# Side-chain swaps on a minibinder for a Nitrospira STAS domain

The binder covers a helical surface of a STAS domain-containing protein from Nitrospira, where exposed hydrophobic side chains lie among polar and acidic ones. Nothing here is measured: structures and outcomes alike are computed.

Target: MYVDQRHLGDVVILDCCGRFDETDHSNFMNQIENLQGQGLTTVVLNLTSLYFLDPKVISLLHFAHEFLQSSGGSLSLVSPLSAVQNELNLANIPDSIPTYPTLYDALHRPYTFDKKNTPVAETALA

Starting binder, 64 residues: SEEGMLRFLRRVAYVDPELRSDPFILRFSLRQLDKLERKYGKEDEEKRELREELERKLREAEAQ

In silico complex, binder last:
């Protein structure tokens, strides 16, 4: 996987390209840890150019999200691809990690990011 | 925050069997505990116990 990092104010965007699998664990978490050490804990993982996500990576996404939350931040996902989005849906990722169809939506939905900032309509009708 | 990080590390050490059996997660968590102790500079019986448990689990995971 190739990862490009962009900064938009206090938000960091990780542009992920190619395939995300177990061999990417260290590089991914090293970037998350370095950002956390800089106080940059609001992270958007842009999966738009990702063509494969290994199911074994799901636990790593949860771990990264919890790690960022421990520092007052969060992880968000941008996932428009049908194959990658299907894998995320099978793992119920959108129930626990904010997921958006476009980068624009992820960046223009500014919340006070705490654990309660989930859209009521999508969670209230389950 | 220090409380948020300690809660996270306790989850790794005591609660989630998948996390506490993974050498990568355990090493990452020990590094976070080291940073936490340097940043806040306070010796704590709980942090000592937490370190010992994480180190024990890491030795178990690496031995097999």
């Amino acid at each position: 996987m190739y990862v490009d990092q962009r900064h938009l104010g206090d938000v960091v965007i990780l542009d992920c390209c190619g395939r995300f699998d177990e061999t990417d664990h260290s590089n991914f978490m090293n970037q998350i840890e370095n950002l956390q050490g800089q106080g940059l804990t609001t992270v958007v993982l842009n999966l738009t150019s990702l063509y494969f996500l290994d199911p074994k990576v799901i636990s790593l996404l949860h771990f990264a999200h919890e790690f960022l939350q421990s520092s007052g931040g969060s992880l968000s996902l941008v996932s428009p691809l049908s194959a990658v989005q299907n894998e995320l849906n099978l793992a119920n990722i959108p129930d626990s990690i904010p997921t958006y169809p476009t980068l624009y939506d992820a960046l223009h939905r500014p919340y006070t990011f705490d654990k309660k900032n989930t859209p009521v309509a999508e969670t209230a009708l389950a | 925050s220090e409380e948020g990080m300690l809660r996270f590390l306790r989850r790794v050490a005591y609660v989630d069997p998948e996390l506490r059996s993974d050498p990568f997660i355990l090493r990452f968590s020990l590094r976070q505990l080291d940073k936490l102790e340097r940043k806040y500079g306070k010796e704590d019986e709980e942090k000592r116990e937490l370190r010992e448990e994480l180190e024990r689990k890491l030795r178990e995971a690496e031995a097999q």

The surface includes target M29, F63 and F67, along with the acids E33 and E66. Each design is compared with the template, the best binder up to that point.

## 1. Q32->I

The predicted effect of Q32->I on binding is strongly unfavorable. In binder helix 3, Q32 hydrogen-bonds to target E33 and rests against F67. Isoleucine keeps the ring contact but has no polar group for the acid, which probably explains the loss. Q32 stays.

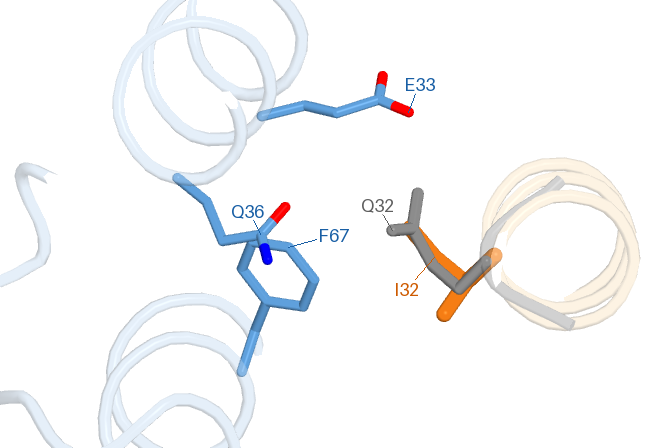
Q32->I beside target E33, Q36 and F67, with the old side chain gray, the new one orange and target residues blue. Throughout, dashed lines are the polar contacts of just the one model drawn; the text counts only contacts that most of the models share.

## 2. F24->H

The binder is altered by F24->H, and its predicted grip loosens sharply. F24, in helix 3, lies across target H25, S26 and M29, whereas histidine reaches only H25. The smaller, more polar ring seems a poor cover for this patch. The template is unchanged.

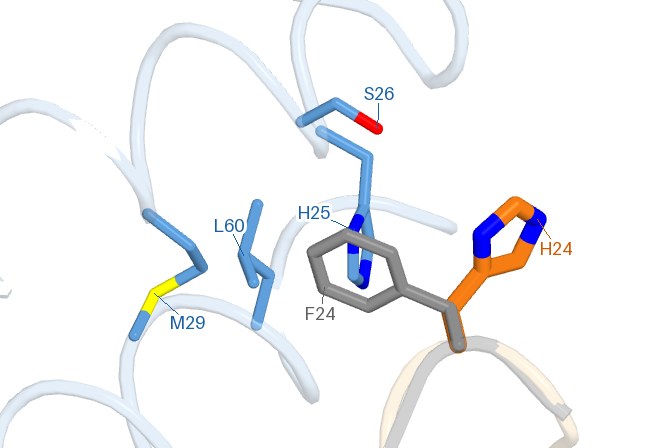
F24->H with target H25, S26, M29 and L60.

## 3. M5->V

Probably, M5->V leaves the binder holding the target less tightly. From helix 1, methionine extends to target F67 and S70. Valine only grazes S70 and is apparently too short to reach the ring, so M5 is kept.

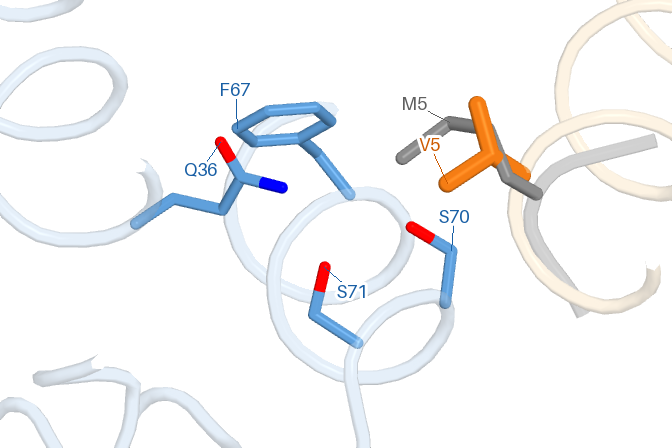
M5->V with target Q36, F67, S70 and S71.

## 4. R11->N

With R11->N, the binder may well bind more avidly, according to the prediction. The salt bridge from this helix 1 position to target E66 becomes a hydrogen bond. A short amide may cost less to hold in place than a flexible arginine, though the contacts alone do not explain the gain. This design becomes the template.

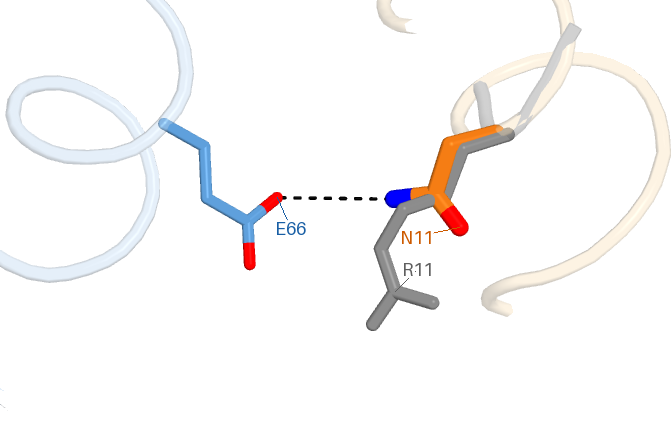
R11->N with target E66.

## 5. M5->K

Computed for M5->K: weaker binding. Lysine gains a hydrogen bond to target S71 but gives up methionine's contact with F67. Both this swap and the valine lose the ring, suggesting that nonpolar contact with it is what counts here. M5 remains.

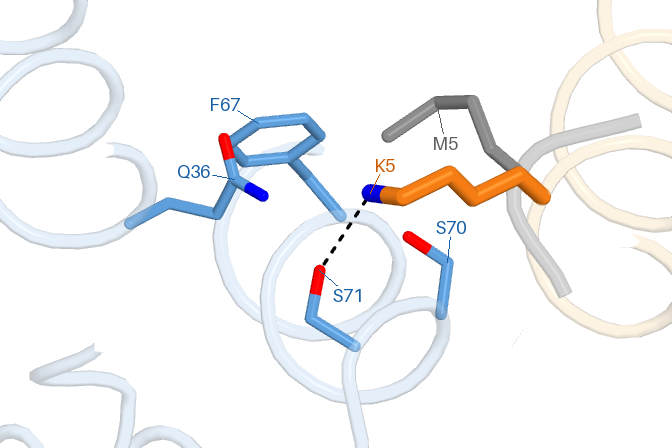
M5->K with target Q36, F67, S70 and S71.

## 6. K35->Y

For K35->Y, the predicted effect on binding is heavily adverse. K35, in helix 3, forms a salt bridge with target E33, while tyrosine finds no lasting partner. The acid likely needs the positive charge that the swap removes. The template keeps its lysine.

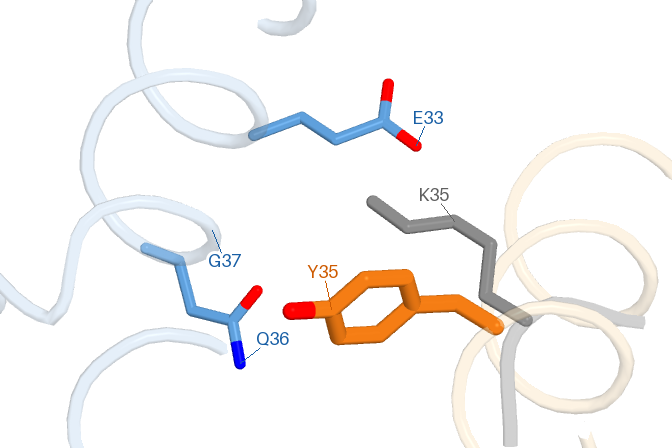
K35->Y with target E33, Q36 and G37.

## 7. N11->T

The swap N11->T greatly loosens the binder's modelled grip. Asparagine hydrogen-bonds to target E66, but the shorter threonine makes no sustained contact with the target. The lost bond may contribute in this template, although it need not account for so large a drop. N11 is retained.

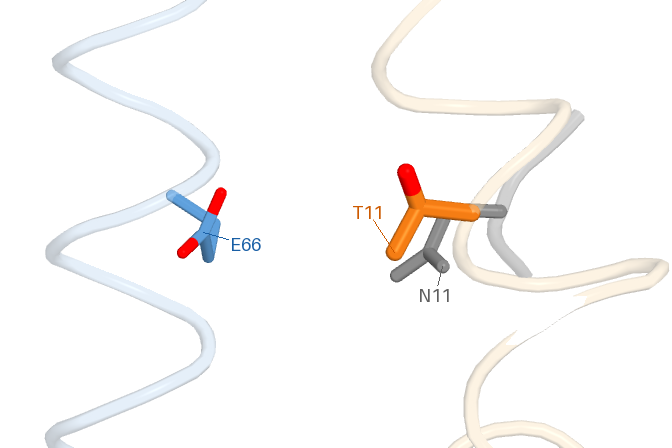
N11->T with target E66.

## 8. L19->F

L19->F probably tightens binding, the model suggests. In helix 2, leucine touches only target F63, whereas phenylalanine spreads over H62, F63 and E66. The broad ring plausibly fills space that leucine leaves open.

Elsewhere, binder F24 picks up target L60, and binder D16 comes close to target E66, a potentially repulsive pairing of acids. F19 joins N11 in the template.

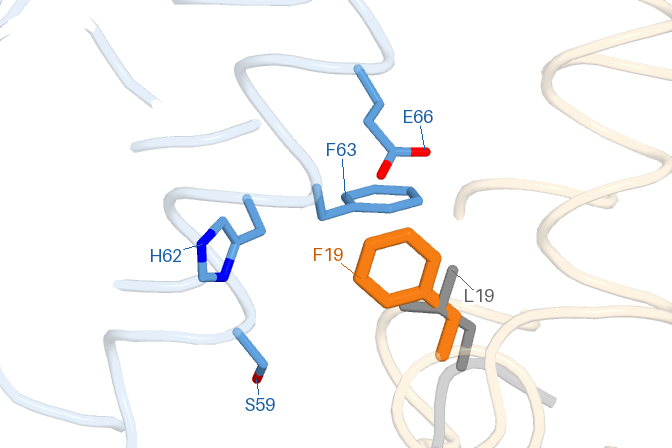
L19->F with target S59, H62, F63 and E66.

## 9. F24->N

With F24->N, the binder is expected to bind less avidly. Asparagine keeps target H25 but loses S26, M29 and L60. As with histidine, a smaller polar group appears to leave hydrophobic surface uncovered. F24 stays.

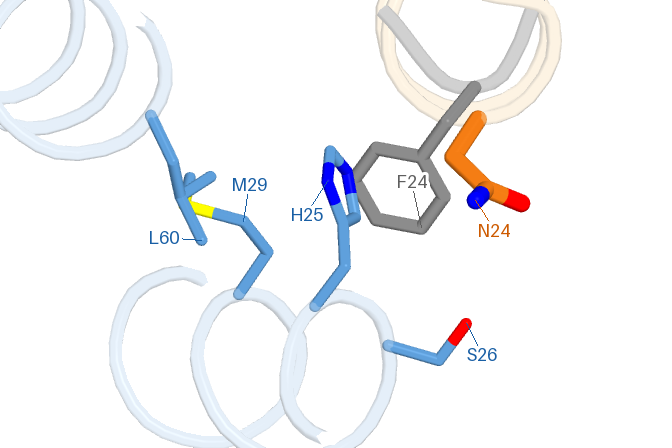
F24->N with target H25, S26, M29 and L60.

## 10. S1->D

Computed for S1->D: essentially unaltered binding. In this template, serine at the binder's N-terminus only brushes target S70, and aspartate does the same. The added charge seems to have little to act on, and the swap is not carried forward.

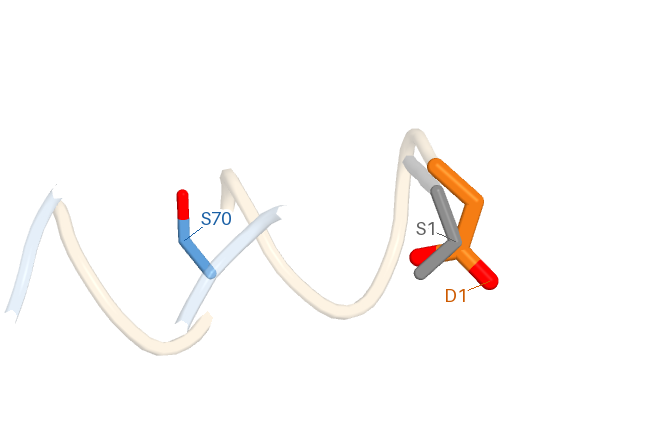
S1->D with target S70.

## 11. F24->V

The predicted effect of F24->V on binding is markedly unfavorable. Valine touches target H25 but misses S26, M29 and L60, and binder N11 also loses its hydrogen bond to target E66.

All the replacements at position 24 shrink its footprint to H25. Since valine is nonpolar, the position appears to need size and reach as well as hydrophobicity. The template stands.

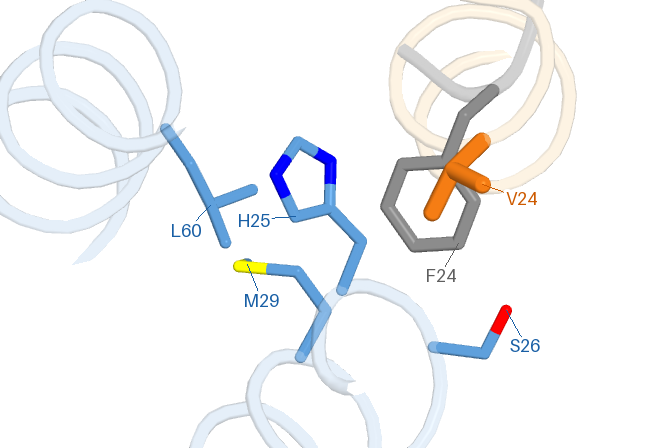
F24->V with target H25, S26, M29 and L60.

## 12. I25->F

The binder is altered by I25->F, and its computed grip tightens. Isoleucine in helix 3 meets only target F63, while phenylalanine also covers S59 and L60. Binder F24 gives up L60, so the neighboring rings seem to divide the surface between them. Fuller coverage around target F63 is the likely benefit. F25 enters the template alongside N11 and F19.

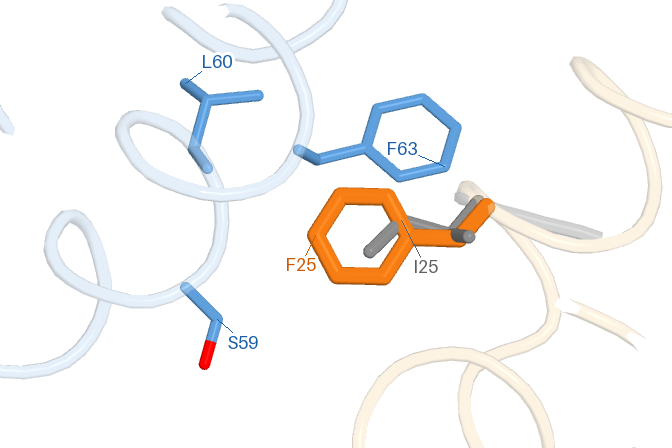
I25->F with target S59, L60 and F63.

## 13. E2->R

Probably, E2->R leaves the binder attached about as tightly as before. Neither side chain at this helix 1 position holds a contact with the target, which would explain why reversing the charge matters so little. E2 is kept.

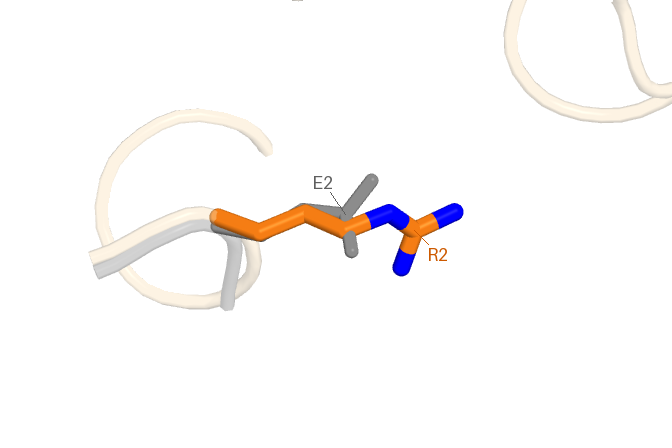
E2->R, with no target residue near enough to be drawn.

## 14. N11->T

With N11->T in the present template, predicted binding is much as before. The hydrogen bond to target E66 dwindles to a faint touch, and binder D16 no longer sits close to that acid.

The same swap is costly in design 7, before F19 and F25 are present. Relief of the D16 repulsion may now offset the lost bond, or the added rings may make that bond less important. The contacts cannot separate these readings. N11 stays.

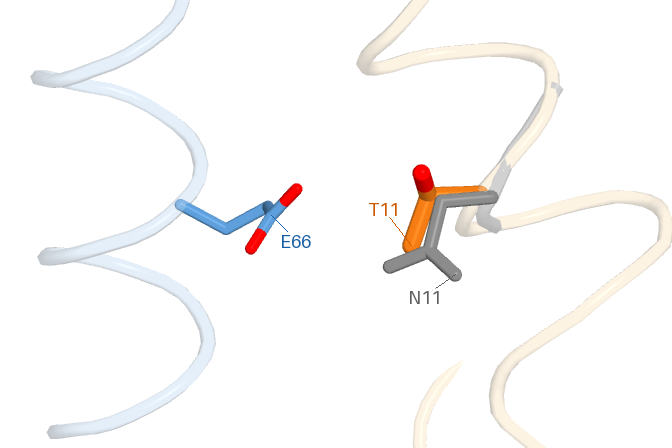
N11->T with target E66.

## 15. S1->N

Computed for S1->N: little change in binding. Serine skims target S70 and S71, and asparagine skims only S70. Together with the aspartate result, this suggests that the terminal side chain contributes little. The template keeps S1.

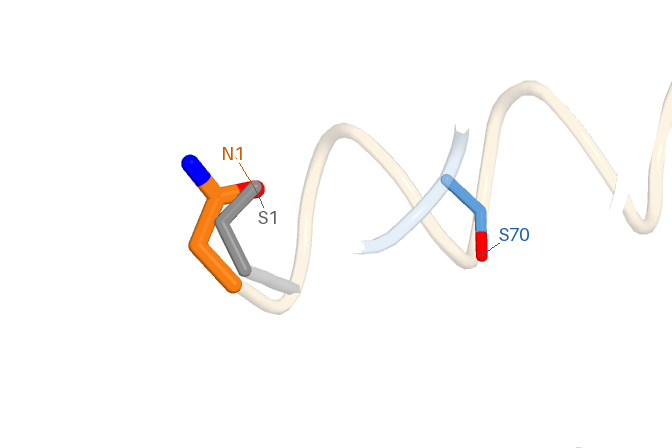
S1->N with target S70.

## 16. E18->D

The predicted effect of E18->D on binding is about nil. E18, in helix 2, hydrogen-bonds to target S59, which the shorter aspartate scarcely reaches. The bond may be worth little because water can satisfy both partners. The swap is not adopted.

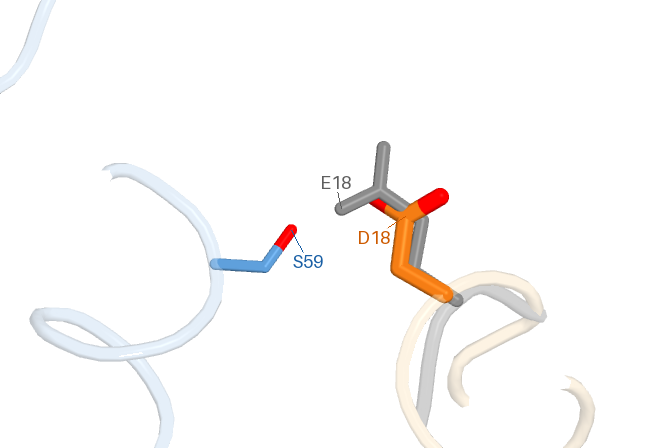
E18->D with target S59.

## The best design and what the target wants

The best binder is design 12, carrying R11->N/L19->F/I25->F. It is predicted to bind far better than the starting design, and its interface is modelled with confidence.

Final binder: SEEGMLRFLRNVAYVDPEFRSDPFFLRFSLRQLDKLERKYGKEDEEKRELREELERKLREAEAQ

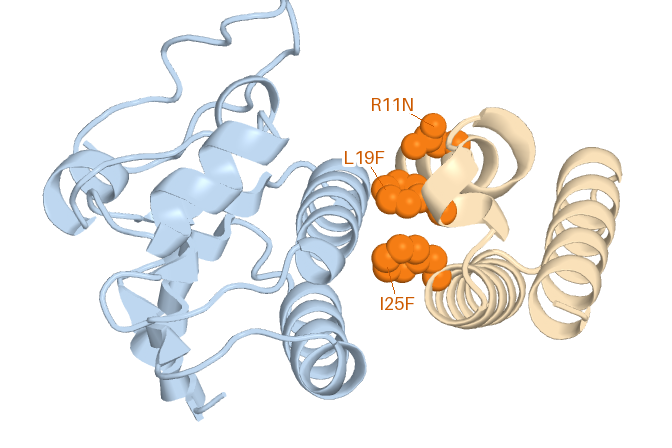
The whole final complex, with the target pale blue, the binder pale orange and side chains that differ from the start as orange spheres.

The predictions favor broad aromatic coverage of the target's hydrophobic surface. Phenylalanines at binder positions 19 and 25 flank target F63 and extend to its neighbors, while binder F24 covers target H25, S26 and M29. Binder F8 and F28 both contact target F63 and F67, though neither is varied here. Position 5 does best with a long nonpolar side chain that reaches target F67.

Around this core, the predictions favor polar partners for the acids. Target E33 takes a hydrogen bond from binder Q32 and salt bridges from K35 and the untested R31. Opposite target E66, asparagine at position 11 is preferred to arginine, while tolerance for threonine depends on the rest of the binder. Positions 1, 2 and 18 are indifferent to the swaps tried.

The changes to avoid, on these predictions, are shrinking the ring at 24, losing the reach from 5 to target F67, and replacing Q32 or K35 with side chains that no longer engage target E33.